User: How does a small helical binder hold on to a site where aromatic side chains lie among positively charged lysine and arginine? The target is the archaeal large ribosomal subunit protein uL6, and the minibinder has 67 residues.

Target: MAEEKKSNEKLMEEIEIPSGLTVRFENDTLSVNGPKGEVSREFKFPNVSVQVSEGKIRIEATKQNKRAKTQLYSVVAHIRNMITGAKDGYVYLLKICYSHFPIKAAVSGDEFSVKNFLGERKPRTTKIIPGVKVTVDGNIVRVEGADKEKTGQMAASIEQLCVIKNRDRRIFQDGIFIYEKAGKSLLE

Starting design: GYERALAITDRAVAITIMEIYYVMRQIKRRPTRRLYRMLRILNRILKVLLELKEWLKEKVREERANQ

The two are predicted to dock like this:
Amino acid sequence: MAEEKKSNEKLMEEIEIPSGLTVRFENDTLSVNGPKGEVSREFKFPNVSVQVSEGKIRIEATKQNKRAKTQLYSVVAHIRNMITGAKDGYVYLLKICYSHFPIKAAVSGDEFSVKNFLGERKPRTTKIIPGVKVTVDGNIVRVEGADKEKTGQMAASIEQLCVIKNRDRRIFQDGIFIYEKAGKSLLE
Amino acid sequence: GYERALAITDRAVAITIMEIYYVMRQIKRRPTRRLYRMLRILNRILKVLLELKEWLKEKVREERANQ
Repeated sequence: MAEEKKSNEKLMEEIEIPSGLTVRFENDTLSVNGPKGEVSREFKFPNVSVQVSEGKIRIEATKQNKRAKTQLYSVVAHIRNMITGAKDGYVYLLKICYSHFPIKAAVSGDEFSVKNFLGERKPRTTKIIPGVKVTVDGNIVRVEGADKEKTGQMAASIEQLCVIKNRDRRIFQDGIFIYEKAGKSLLE
Repeated sequence: GYERALAITDRAVAITIMEIYYVMRQIKRRPTRRLYRMLRILNRILKVLLELKEWLKEKVREERANQ
């Protein structure tokens, strides 16, 4: 640790705010609002400061050590993800896959449900995370949101609905599987 | 027609995804050179099928617009 702490320079990064986005930093919480929605995140680190000024977000390490440098880059990565999410949105595509029993997926209110999984009569359900949009179009489930972490967690929860217990997985391969993830859409 | 071809392609995509996930689970248990080779082949097949699916979707759109 101490052997790599040699520079007198401050570690800092600047991120340009794209047009069409509104950024606020209040009470240690950064909020980015854009065409695809609003995303907020608390940045409360003793060795990193965040400042919003005229079209830029400035992130500075307040100390010259490895921990502060790591925190700086982590904060920068999170802020870049927030900008991408608010501007372009995050999309996960999942494919409904079955061999024999057609899987029926549906969205009703704040729940996503799977019927007829391996012929099961009782539906499997999960709650839809607030701020995340889930749609079913044929055999494709589309999960979208401005918050990369929430959108990804929603997609993972849908995938986990079809976990198979007490059966040979070589024979029972049915499920709903992610085949595209964050920041990219295959279906244009 | 194009709608039937699209349906067949969509099913092939689903089968390929199921095989990819099965092979990934087997790799987690015991990685072998053969399993990684199978995974590479399946990923190449999936890419081709997804490209074909997109082409077929466009052809179906064109047919419906010209009815």

Model: It has to cover the nonpolar surface while leaving charged groups with a partner or access to water. The starting design lays its first helix across the target's strands and neighbouring loops. All structures and outcomes here are computed predictions about the interface, not measurements.

User: What happens with A14Y in that helix?

Model: It brings a large predicted loss. The binder's A14 rests against C97 on a target strand, and with tyrosine there the model finds no reliable placement for the binder. The ring probably needs more room than the site offers.

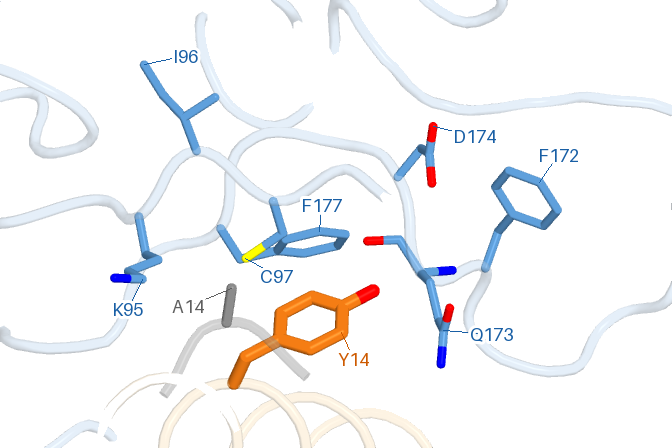
A14Y near target K95, C97 and F177, with the old side chain gray, the new one orange and target residues blue. In every panel, a dashed line is a polar contact in that particular model; the discussion ignores those that don't recur across predictions.

User: What about M18W, one helical turn along?

Model: This mutant scores far below the start. Methionine fits against target C97, Y98 and Q173, while tryptophan leaves the complex uncertain. A flexible chain may follow contours that a rigid double ring cannot.

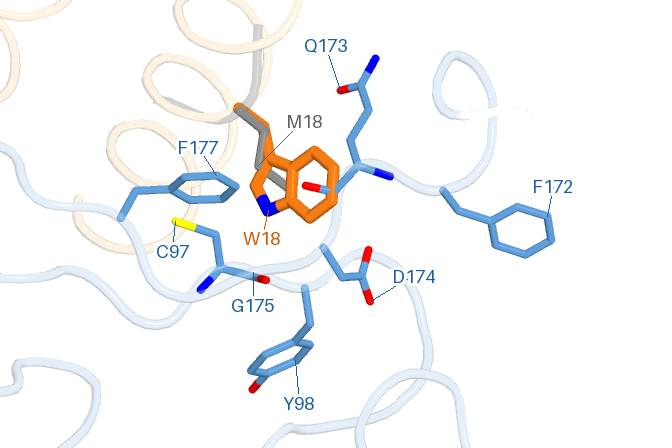
M18W beside target C97, Y98 and Q173.

User: How does A14I do?

Model: It is less likely to bind, by the model. Alanine's contact with target C97 gives way to an unsettled arrangement. Isoleucine is nonpolar too, so its bulk is the likely difficulty.

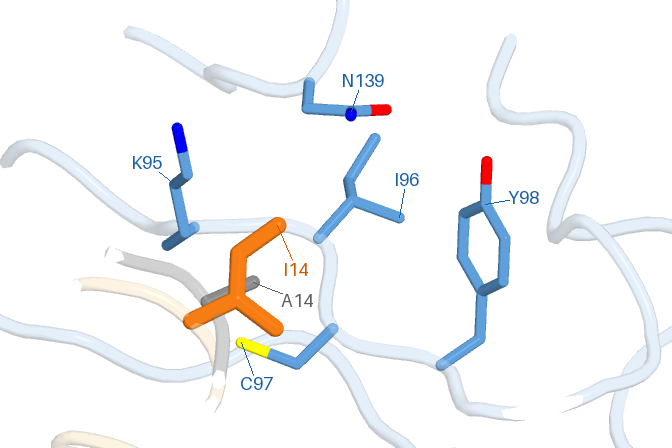
A14I with target K95, C97 and Y98.

User: And I17Y?

Model: That is a predicted loss. The binder's I17 nestles among target K95, C97, F177 and Y179, and the mutant has no dependable position. This largely nonpolar hollow seems ill suited to a longer side chain with a polar tip.

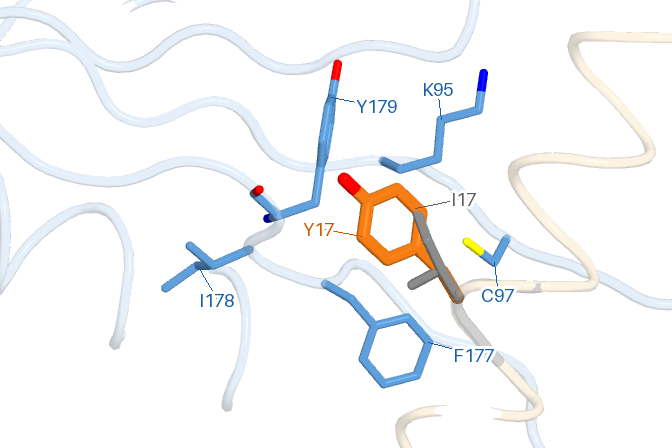
I17Y among target K95, C97, F177 and Y179.

User: What does Y21F do?

Model: It makes the design far less likely to bind, by the model. The binder's Y21 leans on target F177 and hydrogen bonds to E159 and the backbone of I178. Phenylalanine lacks only the hydroxyl, yet no convincing complex emerges, suggesting that those bonds anchor the helix.

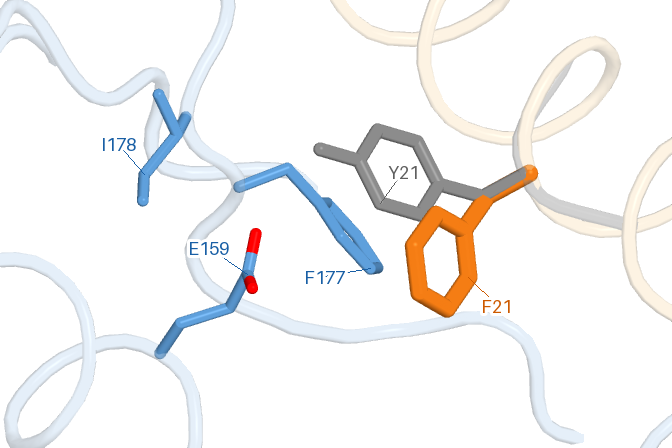
Y21F with target E159, F177 and I178.

User: And the same replacement next door, Y22F?

Model: It scores about level with the start, which remains the best design so far. Tyrosine lies against target R170, whereas phenylalanine makes no lasting contact. Apparently neither this hydroxyl nor that contact is essential.

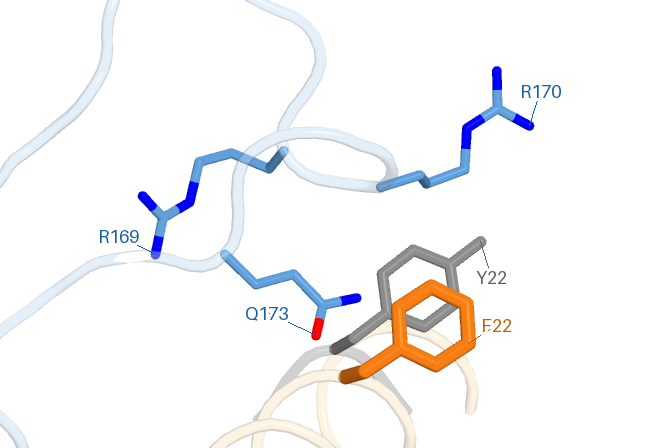
Y22F near target R169, R170 and Q173.

User: How does I15Y fare?

Model: It gives a predicted gain and becomes the best design so far. Isoleucine at this first-helix position has no regular partner, but tyrosine reaches S99 in a target loop. The binder also shifts, so the benefit could come from the added contact, the new seating or both.

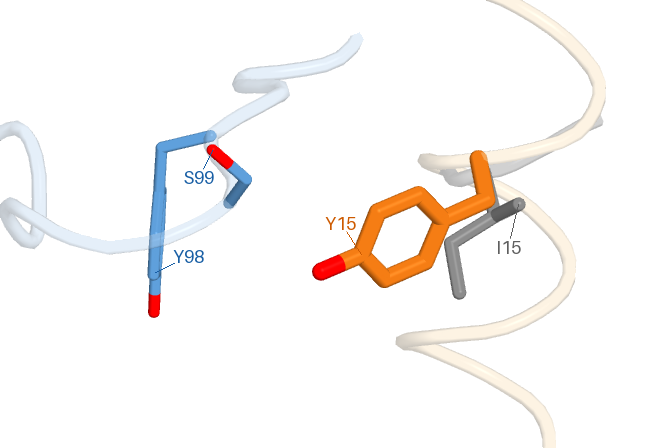
I15Y beside target Y98 and S99.

User: What about adding L39T, in the second helix?

Model: The prediction is essentially unchanged, and leucine stays. Neither side chain touches the target consistently in this comparison, which may be why a smaller, more polar residue is tolerated.

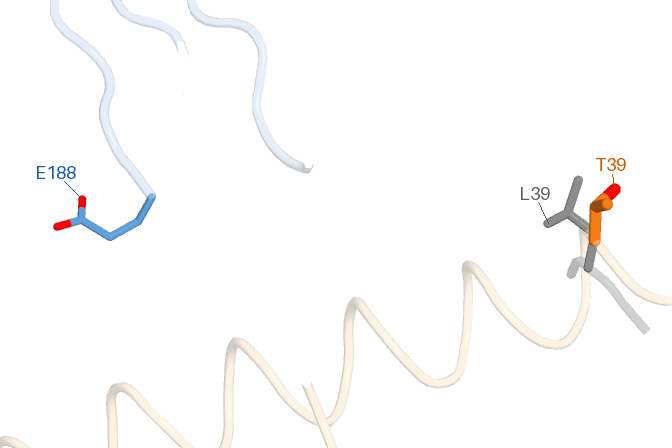
L39T with target E188.

User: What comes of Y22L?

Model: A large predicted loss against the I15Y design. Tyrosine meets target R170, while the leucine mutant cannot be placed with confidence. Since phenylalanine is tolerated in the starting design, a flat aromatic ring may be what matters here.

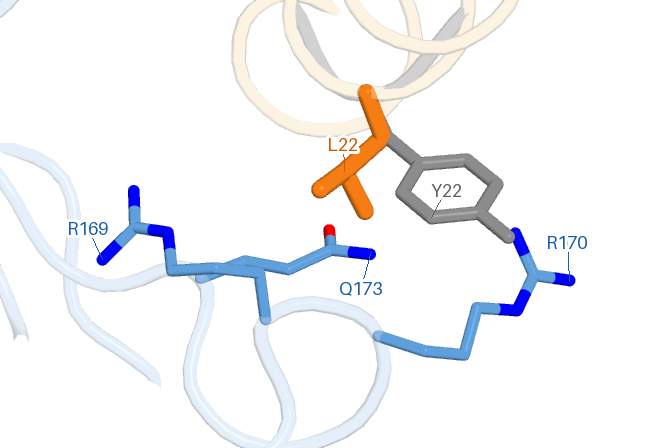
Y22L near target R169, R170 and Q173.

User: And R25K, further along the first helix?

Model: It scores far below the best design so far. The binder's R25 lies against target R169 despite their shared positive charge, and with lysine the binding arrangement becomes uncertain. The charge is the same, and the contacts do not explain so large a drop.

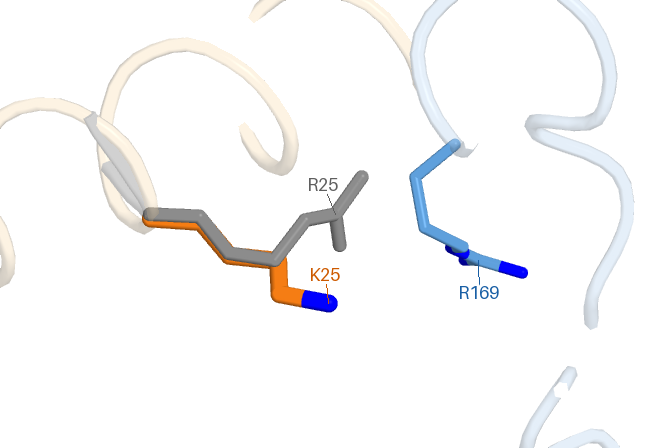
R25K beside target R169.

User: What does I17Y do with I15Y present?

Model: Here the predicted loss is large. Isoleucine sits among target K95, C97, F177 and Y179, but the mutant docks differently, with its tyrosine against target A77, H78 and N81. Both I17Y results suggest that the ring fits the original hollow poorly.

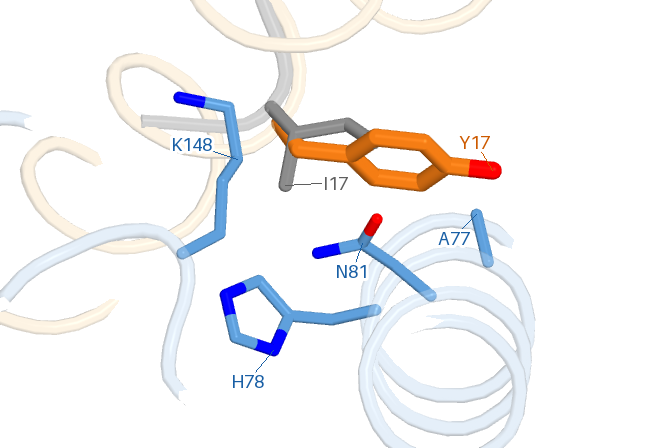
I17Y with target A77, H78 and N81.

User: How about K53F, in the second helix?

Model: This mutant is far more likely to bind, by the model, so K53F is carried forward with I15Y. Lysine puts a positive charge near target K95, whereas phenylalanine settles against target I140. Relief of repulsion and new nonpolar contact probably both help. Elsewhere, binder Y22 picks up target Q173, and binder R11 loses its hydrogen bond to the backbone of target Y98.

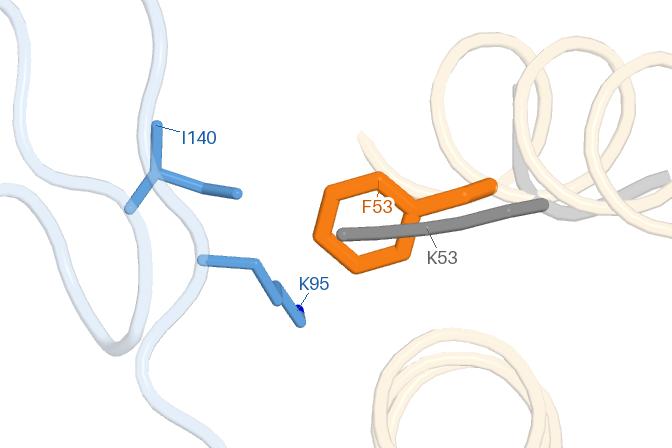
K53F beside target K95 and I140.

User: What happens with Y21A?

Model: It scores below the best design so far. Alanine still touches target F177 but cannot hydrogen bond to E159 or I178, although binder R11 regains its bond to target Y98. This again points to the hydroxyl. The drop is milder than for Y21F, but the two mutants have different parents.

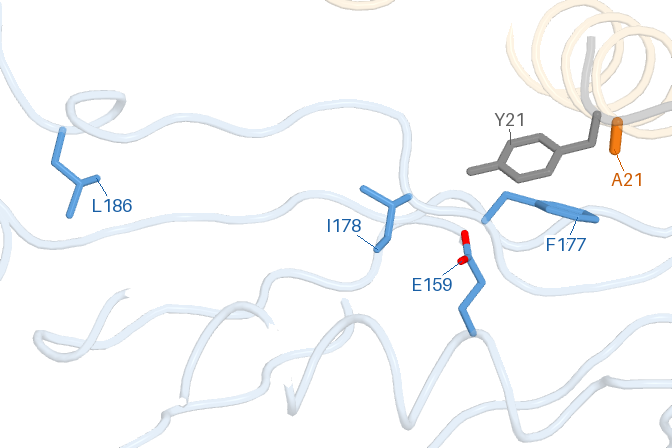
Y21A with target E159, F177 and I178.

User: And R25L?

Model: There is no clear predicted change, so arginine stays. Leucine rests on target R169 and removes the pairing of like charges, while binder Y22 trades target Q173 for R169. A positive charge at binder position 25 thus seems unnecessary in this design, and the lysine result remains unexplained.

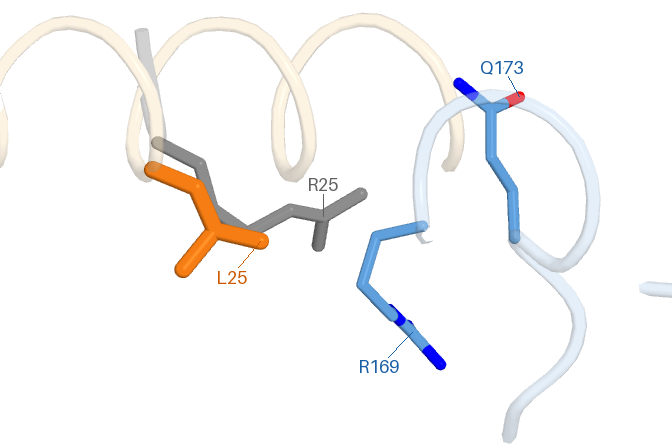
R25L near target R169 and Q173.

User: What about D10T, early in the first helix?

Model: The result is a large predicted loss. The binder's D10 forms a salt bridge with target K95 and a hydrogen bond with N139, and the mutant finds no well-defined seat. Neutral threonine cannot supply that charge pairing, which likely secures this end of the helix.

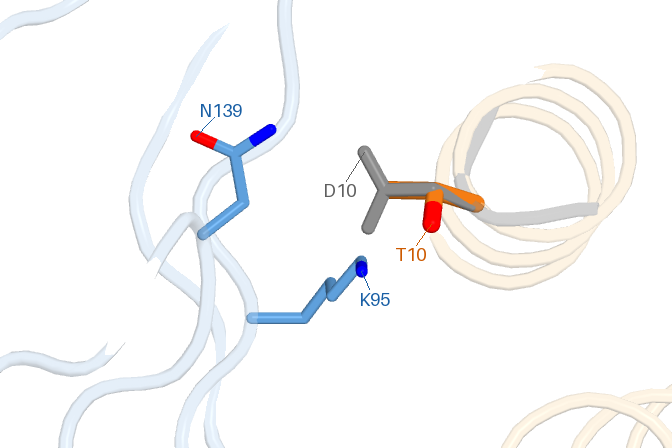
D10T beside target K95 and N139.

User: How does A14L compare?

Model: It scores far below the best design so far. Alanine's fit against target C97 is replaced by an unreliable complex. With tyrosine, isoleucine and leucine all disfavored, the helix probably passes too close to the strand for a bulky residue.

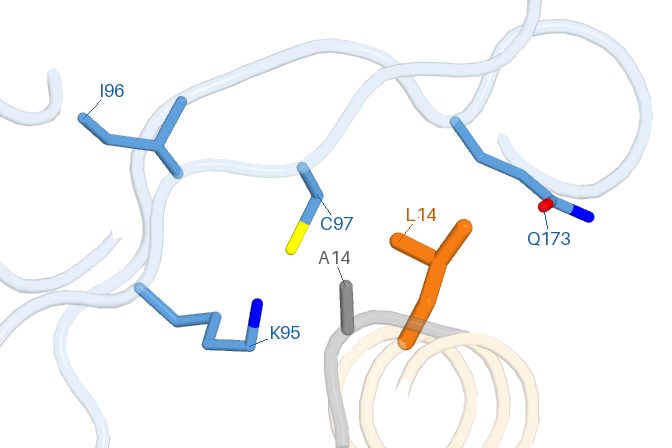
A14L with target K95, C97 and Q173.

User: What does E19L do?

Model: It yields a predicted gain and is kept. Glutamate at this first-helix position only grazes target Q173, and leucine only brushes I171 and F172. Around it, binder Y15 and M18 gain contact with target F172, and binder R11 recovers its bond to target Y98. Binder Y15 leaves target S99, binder Y22 leaves target Q173, and binder R25 no longer crowds target R169. The benefit may come from this rearrangement along the loop more than from leucine's own contacts.

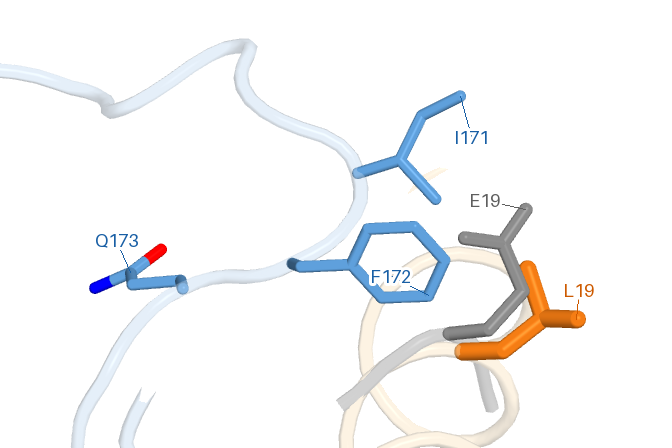
E19L near target I171, F172 and Q173.

User: Which design is best overall?

Model: The one carrying I15Y, E19L and K53F. It scores far above the start, and its interface is predicted with confidence.

Final design: GYERALAITDRAVAYTIMLIYYVMRQIKRRPTRRLYRMLRILNRILKVLLELFEWLKEKVREERANQ

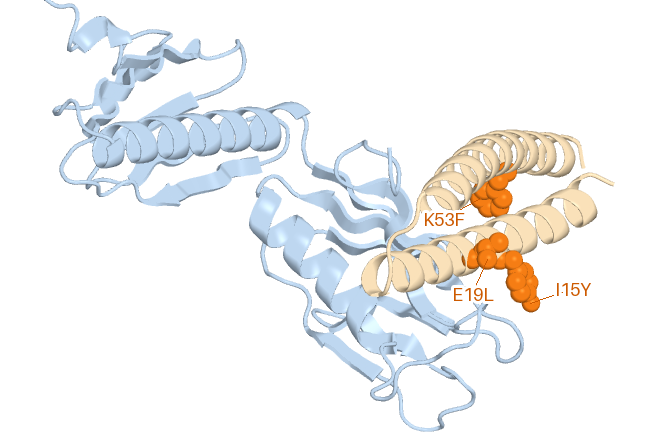
The whole final complex, with the target pale blue, the binder pale orange and side chains that differ from the start as orange spheres.

User: So what does this target want from a binder?

Model: The predictions favor a closely fitted nonpolar core, with the binder's small A14, branched I17 and flexible M18 gathered around target C97. Polar anchors flank it: an acidic residue at binder position 10 for target K95, and a tyrosine at 21 whose hydroxyl reaches target E159 and the I178 backbone.

Around that core, they favor tyrosine at binder position 15 and leucine at 19 near target F172, an aromatic ring at 22 beside target R170, and phenylalanine at 53 against target I140. Binder position 25 accepts arginine or leucine, though lysine scores poorly.

The things to avoid in the binder, by the model, are added bulk at 14, large rings at 17 or 18, leucine at 22, loss of either polar anchor, and a positive charge at 53 facing target K95.